The target is the exodeoxyribonuclease 7 small subunit from a Syntrophomonadaceae bacterium.

Target sequence: MSFEKDYNRLQEIVKKLEEGDLPLQTSLELFEEGIGLFRRCQEELSKAEGKISQLIKSVDQGWEPVPLDLTGGRERD

Starting antibody Fv, with the heavy chain (HC) and light chain (LC) each numbered sequentially: VH: EVQLQQSGAELVKPGASVKLSCTASGFDFDYYLFHWVKQRPEQGLEWIGRIFPIVGVERYDPKFQGKATITADTSSNSAYLQVSSLTSEDTAVYYCARYDLLDQIMDYWGQGTSVTVSS VL: DIQMTQTTSSLSASLGDRVTISCRASQDISNYLNWYQQKPDGTVKLLIYYTSKLHSGVPSRFSGSGSGTDYSLTISNLEQEDVATYFCQQVYDSPFTFGGGTKLEIK

Co-folded model of the target and the binder:
């Protein structure tokens, strides 16, 4: 699922709720959708953070094979 | 192009169950609810209920509670209607429709599935 | 449950006529009222939503009006392709009930 599409949908829901003239049942349903999308966005951010951490470790490990072998990246990540 | 493709006609016996499918294409399945509507021969439209797949919540007209079961499968972009304990009163065409919660509209409908309950 | 009533079940009119189809709710539905067209082959299409908003691709000869409990659909310059059954639906509160339908025929 696209994070951007979920985020844009969430923004539309928030805007609709802020307008404030909806039937109660519809407002509750929009709120339920918003919570579901918010949770899904959080999950995607957590996955992205994990991928970034893996990429940072890969860059550090790649630095160690470079001829400048003495530099900081010596450490394990 | 938005499409809702429903499963084929069913001829079933009283007391059995039937499960109808509605497969979506041309739009993001997760951002819509799916409603089911019953139309008996030469009768009007009856709202059965709906499912909100991203939330995992169903709601029914009370007179279909226990008779109808609505489910969805996001991996196949499909919604389902199961009708149980079939009687002649269940002989009808069943429609699925997507529902846009922001505008509160059933803007695209499937072609309908005919169910005939016969001994 | 909110009951929707279309008192006219059948309507006959001539090509080019203006026809009006009525729909009444058992309580105030605050303009959360949609209109659908069901062709003789069973195909259903949304025409009007939120009382008066025209759905994309619907000819401008269709219009809707009303408020509170009383709503109507108007078809101007009736054409042969308008032969259909017209249903109102309230989307104010679940269950989202339909009117009984008004069958339009060309005489």
């Amino acid at each position: 699922m696209s994070f951007e599409k979920d985020y844009n949908r969430l923004q539309e829901i928030v805007k609709k709720l802020e307008e404030g003239d909806l039937p109660l049942q519809t407002s509750l349903e929009l709120f339920e959708e918003g919570i579901g999308l918010f949770r899904r966005c959080q999950e995607e951010l957590s996955k992205a953070e994990g991928k970034i951490s893996q990429l940072i470790k890969s860059v550090d490990q790649g630095w160690e094979p470079v001829p400048l072998d003495l530099t900081g990246g010596r450490e394990r990540d | 192009e938005v499409q809702l493709q429903q499963s084929g006609a069913e001829l079933v016996k009283p007391g059995a169950s039937v499960k109808l499918s509605c497969t979506a294409s041309g739009f993001d399945f997760d951002y819509y609810l799916f409603h089911w509507v019953k139309q008996r021969p030469e009768q009007g439209l009856e709202w059965i209920g709906r499912i909100f797949p991203i939330v995992g919540v169903e709601r029914y007209d009370p007179k279909f509670q226990g008779k109808a079961t609505i489910t969805a499968d996001t991996s196949s972009n499909s919604a389902y209607l199961q009708v149980s304990s079939l009687t002649s009163e269940d002989t009808a065409v069943y429609y699925c429709a997507r529902y846009d919660l922001l505008d509160q509209i059933m803007d695209y409908w499937g072609q309908g599935t005919s169910v005939t309950v016969s001994s | 449950d909110i009951q929707m009533t279309q008192t006219t079940s059948s309507l006959s009119a001539s090509l080019g006529d203006r026809v009006t189809i009525s729909c009444r709710a058992s309580q105030d539905i605050s303009n959360y009222l949609n209109w659908y067209q069901q062709k003789p082959d069973g195909t259903v299409k949304l025409l009007i939503y939120y009382t008066s908003k025209l759905h994309s691709g619907v000819p401008s000869r269709f219009s809707g009006s009303g408020s509170g409990t009383d709503y109507s659909l108007t078809i101007s310059n009736l054409e042969q392709e308008d032969v259909a059954t017209y249903f109102c639906q309230q989307v104010y509160d679940s269950p989202f009930t339909f009117g009984g339908g008004t069958k339009l025929e060309i005489k």

All structures and binding outcomes here are computed predictions, and none has been checked by experiment.

Q: In which direction is HC D28T predicted to shift affinity for the target?

A: Neither; affinity likely stays about the same, and the starting design remains the current lead. In CDR-H1, Asp28 forms a salt bridge with target Lys5, whereas the neutral threonine rests against target Met1. Elsewhere, HC Asp100 gains a salt bridge to target Arg9, and LC Ser94 loses a backbone hydrogen bond to target Gln25. The Lys5 salt bridge seems dispensable.

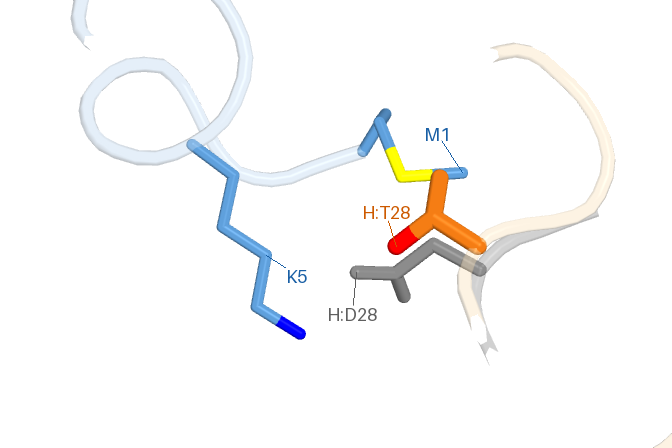
HC D28T near target Met1 and Lys5, with the old side chain in gray, the new one in orange and target residues in blue. These views use one predicted model apiece and draw its polar contacts as dashes; the text counts only contacts that most of the models share.

Q: Is the HC Y31W variant predicted to improve on the current lead?

A: No, it is a step backward and is dropped. Tyr31, in CDR-H1, lies against target Lys5, Arg9 and Leu37 and hydrogen-bonds to the backbone of Lys5 and Asp6. Tryptophan keeps the bonds to the Asp6 side chain and to Arg9, but loses those to the target backbone along with the Leu37 contact. Despite some gains elsewhere, a larger ring apparently cannot replace tyrosine's hydroxyl.

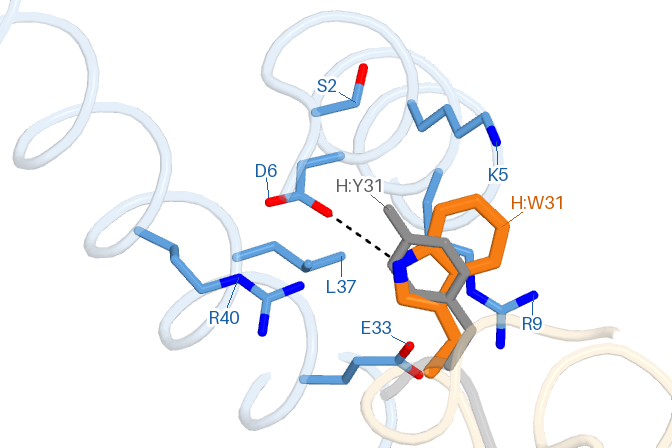
HC Y31W with target residues including Lys5, Asp6, Arg9 and Leu37.

Q: Could HC Y31H give the binder a tighter hold on the target?

A: No, the predicted hold is looser, so Tyr31 stays. Histidine keeps and loses the same contacts as tryptophan. Since a smaller ring and a larger one share these losses, the site probably needs tyrosine's particular reach, with a hydroxyl placed to meet the target backbone.

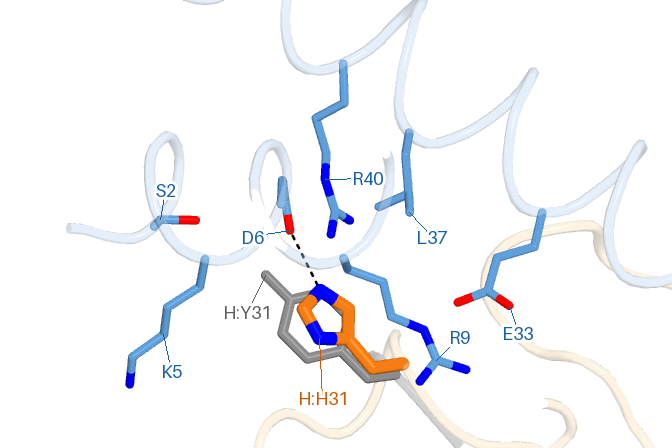
HC Y31H with target residues including Lys5, Asp6, Arg9 and Leu37.

Q: Which way is affinity expected to move with HC D30Q, HC L102E and LC Y32M together?

A: Sharply downward, and the variant is set aside. It has no reliable modelled pose, so only the old contacts can guide us. HC Asp30 pairs with target Arg40. HC Leu102, in CDR-H3, nestles among target Arg9, Glu12, Ile13 and Lys16. LC Tyr32, in CDR-L1, touches target Pro23 and hydrogen-bonds to the Asp21 backbone. A charge replacing leucine's nonpolar surface could be costly, but any of these mutations may contribute.

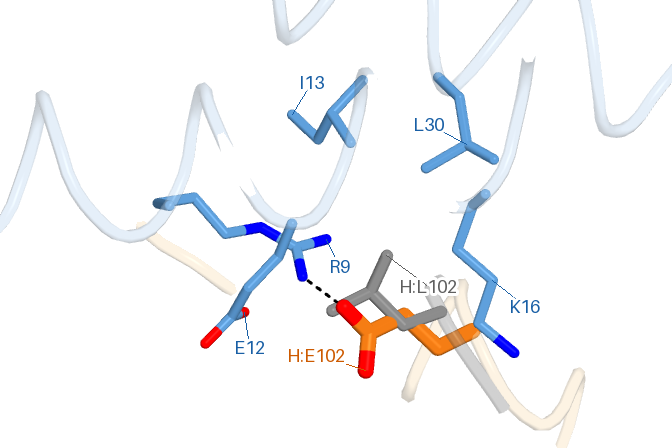
HC L102E with target Arg9, Glu12, Ile13, Lys16 and Leu30.

Q: Do the predictions put a variant with HC Y31D, HC L102W and LC Y32M ahead of the current lead?

A: No, it falls far behind, and none is kept. Again the binder cannot be placed with confidence. Aspartate lacks the ring and reach of HC Tyr31, tryptophan may crowd the space HC Leu102 fills, and methionine has no hydroxyl to offer target Asp21. These possible costs cannot be separated.

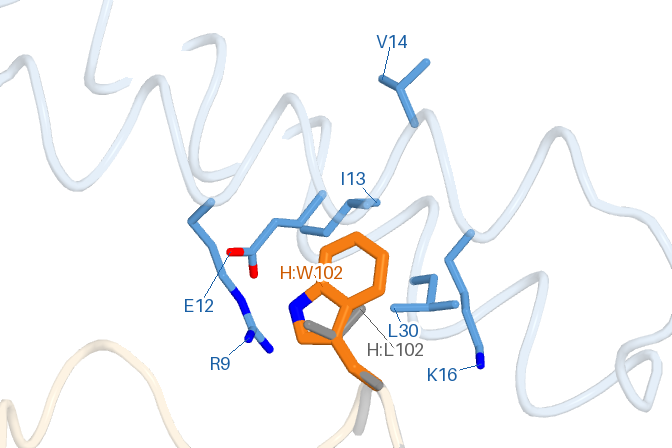
HC L102W, laid onto the earlier design's pose, with target residues including Arg9, Glu12, Ile13 and Lys16.

Q: Could HC D28T, D30W and F52I together tighten the hold?

A: Yes, a tighter hold is predicted, and this variant becomes the current lead. Thr28 makes no lasting contact. Trp30 gives up aspartate's salt bridge to target Arg40 but still lies against that residue. In CDR-H2, Phe52 touched target Glu33, whereas Ile52 meets Glu29 and Glu32, and nearby HC Ile54 adds contacts with target Glu33 and Gly36.

The smaller side chain at HC 52 may let the loop settle closer to the helix. D28T alone made little difference, which points toward the other mutations without telling us which matters more.

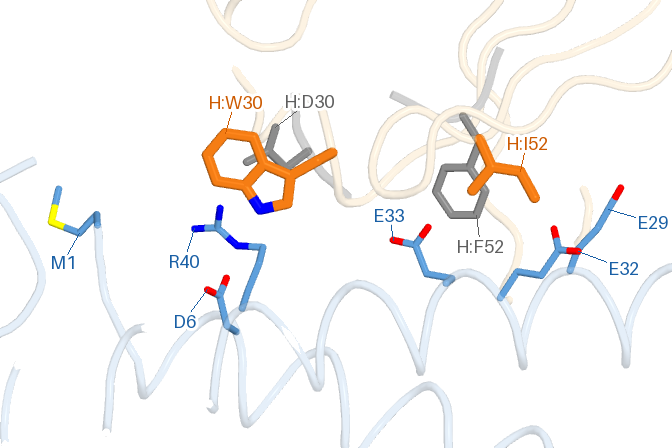
HC D30W and F52I with target residues including Glu29, Glu32, Glu33 and Arg40.

Q: In which direction is HC I54Y predicted to shift affinity?

A: Steeply downward, so Ile54 stays, and no dependable pose emerges for the variant. This CDR-H2 isoleucine fits against target Glu33, Gly36, Leu37 and Arg40. Glycine, having no side chain, leaves a shallow hollow on a helix. A compact nonpolar group can fill such a hollow, while tyrosine is probably too long.

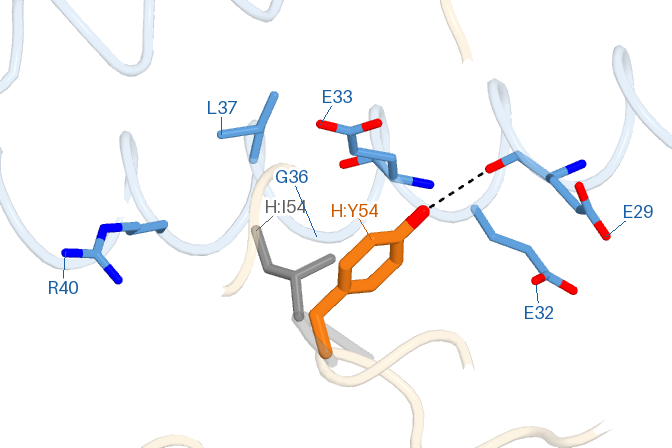
HC I54Y with target residues including Glu33, Gly36, Leu37 and Arg40.

Q: With Thr28, Trp30 and Ile52 now in the HC, is HC Y31H predicted to be an improvement?

A: No, it is a large step backward and is discarded. Histidine again loses the hydrogen bonds to the backbone of target Lys5 and Asp6, and the contact with Leu37. This time the pose also shifts, and HC Ile54 parts from target Arg40. Tyr31 may therefore help position the whole binder.

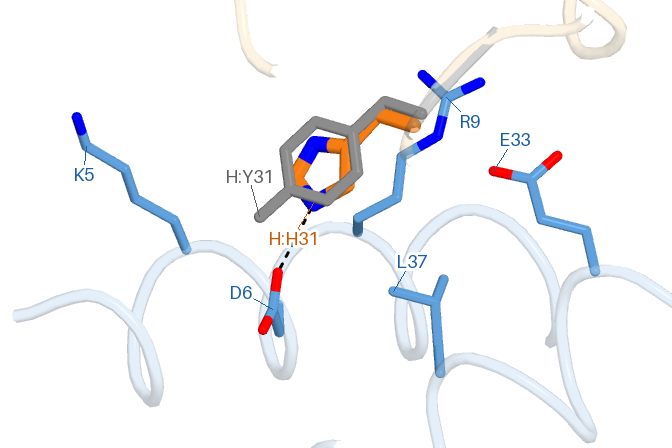
HC Y31H with target Lys5, Asp6, Arg9, Glu33 and Leu37.

Q: Could HC R59E with LC Y32R give a tighter hold?

A: No, the predicted hold is far looser, and neither is kept. The modelled pose is too uncertain to show new contacts. HC Arg59, in CDR-H2, only grazes target Gln25, while LC Tyr32 engages target Asp21 and Pro23. Arginine might seem a good partner for Asp21, but tyrosine bonds to that residue's backbone, and its ring suits proline. The charge reversal at HC 59 could also hurt near this glutamate-rich helix.

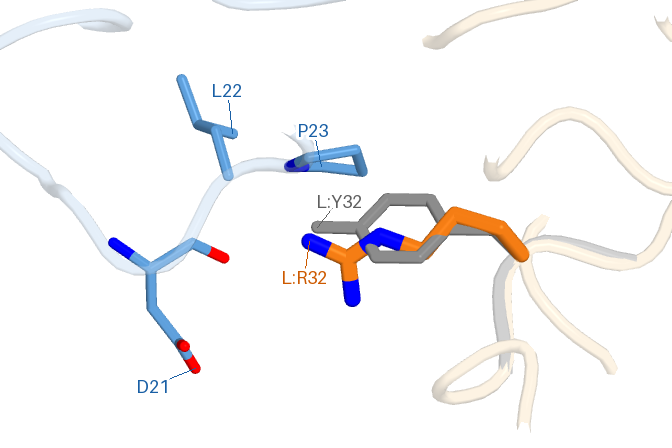
LC Y32R, laid onto the earlier design's pose, with target Asp21, Leu22 and Pro23.

Q: Which way is affinity expected to move with HC T28V and R50F?

A: Far downward, leaving the current lead in place. Neither threonine nor valine at HC 28 holds a contact. In CDR-H2, Phe50 still touches target Glu29 but cannot form arginine's salt bridge with it. The pose shifts, and HC Ile54 loses target Arg40. The missing charge pair is the likelier cause, although R50F is not tested alone.

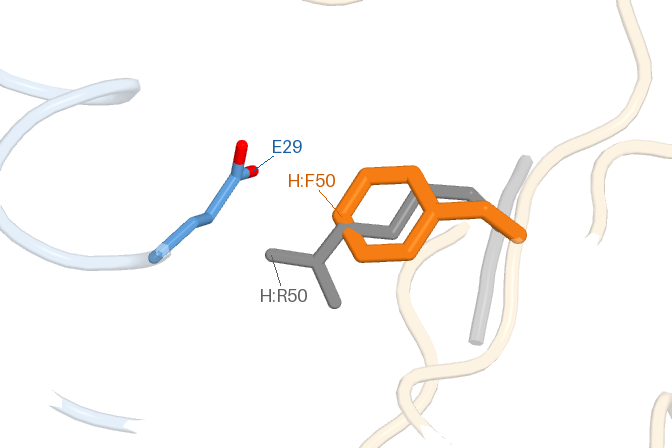
HC R50F with target Glu29.

Q: Is the variant with HC Y32F and I105S predicted to improve on the current lead?

A: Yes, it is an improvement, and both mutations are carried forward. In CDR-H1, Tyr32 only brushes target Glu33, and phenylalanine brushes both Glu33 and Arg9. HC 105, in CDR-H3, stays clear of the target before and after. Elsewhere, HC Trp30 gains a hydrogen bond to target Asp6. The mutated residues' own contacts do not explain the gain, which may come from a subtle change in loop shape.

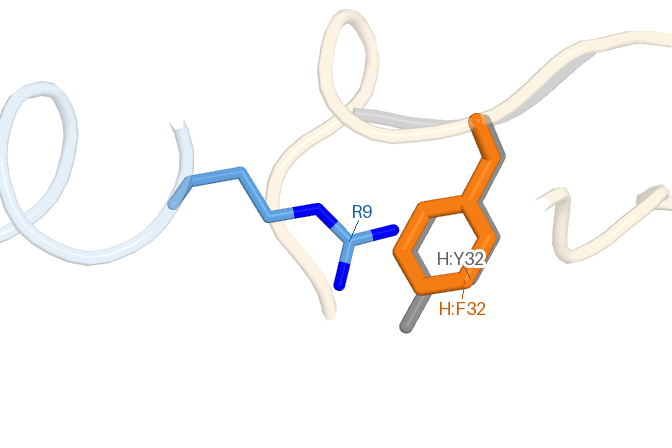
HC Y32F with target Arg9.

Q: Could HC T28S with LC Y32A strengthen the hold?

A: No, a much looser hold is predicted, and the variant is dropped. HC 28 remains out of contact, while alanine at LC 32 no longer reaches target Pro23. Losses spread across the interface: HC Trp30, HC Leu33 and LC Ser94 let go of target Asp6, Glu29 and Gln25, respectively. Removing the tyrosine ring is the more plausible cause, since it may steady this end of the complex.

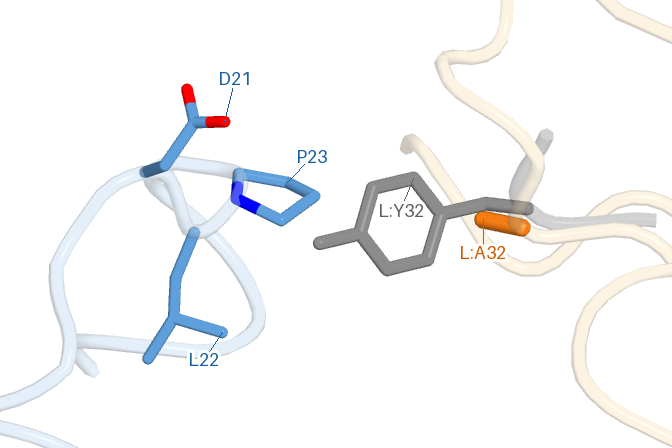
LC Y32A with target Asp21, Leu22 and Pro23.

Q: In which direction are HC F27Y, I54T and L101E together predicted to shift affinity?

A: Strongly downward, so none is kept. HC 27, in CDR-H1, has no stable contact either way. Thr54 retains only target Gly36, losing Glu33, Leu37 and Arg40. In CDR-H3, Leu101 lay across target Glu29, Leu30 and Glu33; glutamate keeps Leu30 but brings its negative charge close to Glu29. HC Val55 also loses target Glu32. Reduced nonpolar contact and charge repulsion probably both contribute.

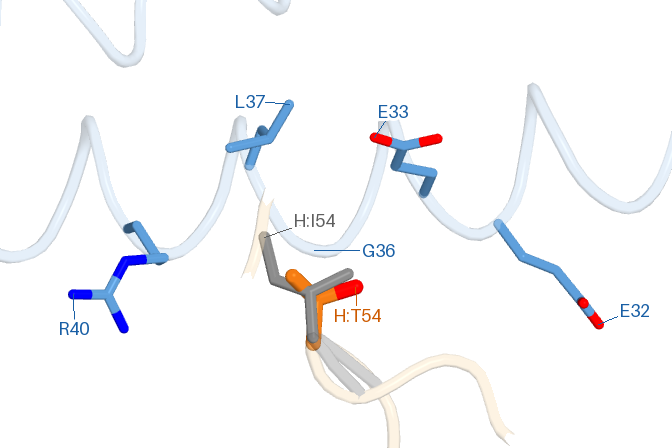
HC I54T with target Glu32, Glu33, Gly36, Leu37 and Arg40.

Q: Do the predictions rank the HC Q104I variant above the current lead?

A: Yes, it moves ahead and becomes the current lead. Gln104, in CDR-H3, touches target Thr26 and hydrogen-bonds to it. Isoleucine gives up that bond, keeps the contact and also reaches target Lys16. A hydrogen bond near the surface competes with water, so covering threonine's methyl group and lysine's carbon chain may be worth more.

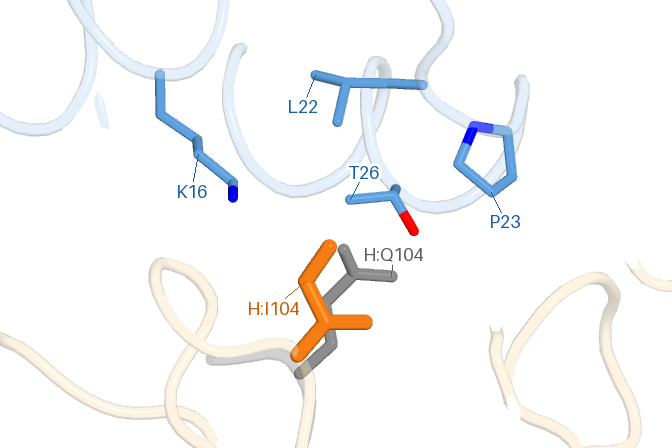
HC Q104I with target Lys16, Leu22, Pro23 and Thr26.

Q: Could HC L102N with LC Y32W give a tighter hold?

A: No, the predicted hold is far looser, and both are left out. HC Asn102 gains a hydrogen bond to target Arg9 and keeps its backbone bond to Lys16, but loses leucine's close fit among Arg9, Glu12, Ile13 and Lys16. LC Trp32 covers target Leu22 and Pro23 but loses the bond to Asp21. HC Asp100 also forfeits its salt bridge to target Arg9, and HC Ile104 its contact with Lys16. CDR-H3 appears to loosen, though either mutation could be responsible.

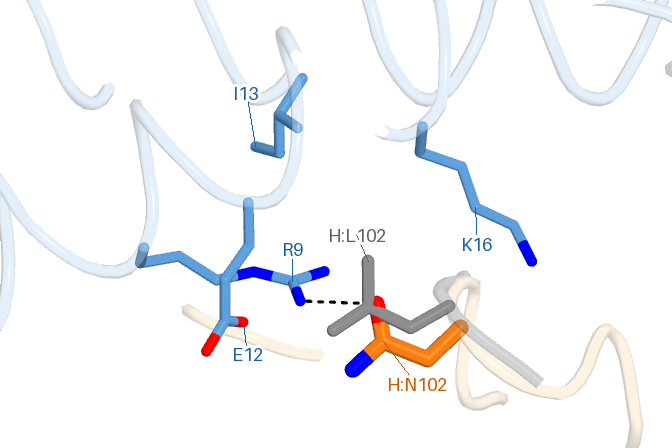
HC L102N with target Arg9, Glu12, Ile13 and Lys16.

The best design overall carries HC D28T, D30W, Y32F, F52I, Q104I and I105S. It has a confidently modelled interface and is predicted to bind far better than the starting design.

Final sequence: VH: EVQLQQSGAELVKPGASVKLSCTASGFTFWYFLFHWVKQRPEQGLEWIGRIIPIVGVERYDPKFQGKATITADTSSNSAYLQVSSLTSEDTAVYYCARYDLLDISMDYWGQGTSVTVSS VL: DIQMTQTTSSLSASLGDRVTISCRASQDISNYLNWYQQKPDGTVKLLIYYTSKLHSGVPSRFSGSGSGTDYSLTISNLEQEDVATYFCQQVYDSPFTFGGGTKLEIK

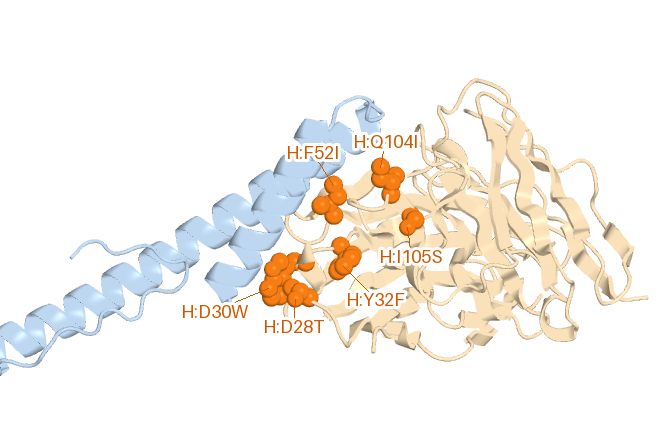
The final complex, with the target in pale blue, the binder in pale orange and side chains that differ from the start as orange spheres.

So what does this target want? The predictions favor close-fitting aliphatic side chains against its helices, even where the target residues are charged, since those have carbon stretches to cover. That means HC Ile52 against target Glu29 and Glu32, HC Ile54 over Gly36 and Leu37, HC Leu101 at Leu30, HC Leu102 at Ile13, and HC Ile104 between Lys16 and Thr26.

They also favor well-placed rings and polar anchors. HC Tyr31, which bonds to the backbone of target Lys5 and Asp6, has the most direct support. LC Tyr32 meets target Asp21 and Pro23, and every variant replacing it fares far worse, though always with other mutations. HC Trp30 spans target Asp6 and Arg40, while HC Arg50 and Asp100 pair with target Glu29 and Arg9. The starting salt bridges from HC 28 and 30 appear expendable.

The predictions argue against other rings at HC 31 and a bulky aromatic at HC 54. Less directly, they warn against polar replacements at HC 54, 101 and 102, tryptophan at HC 102, and either removing the positive charge or adding a negative one beside target Glu29.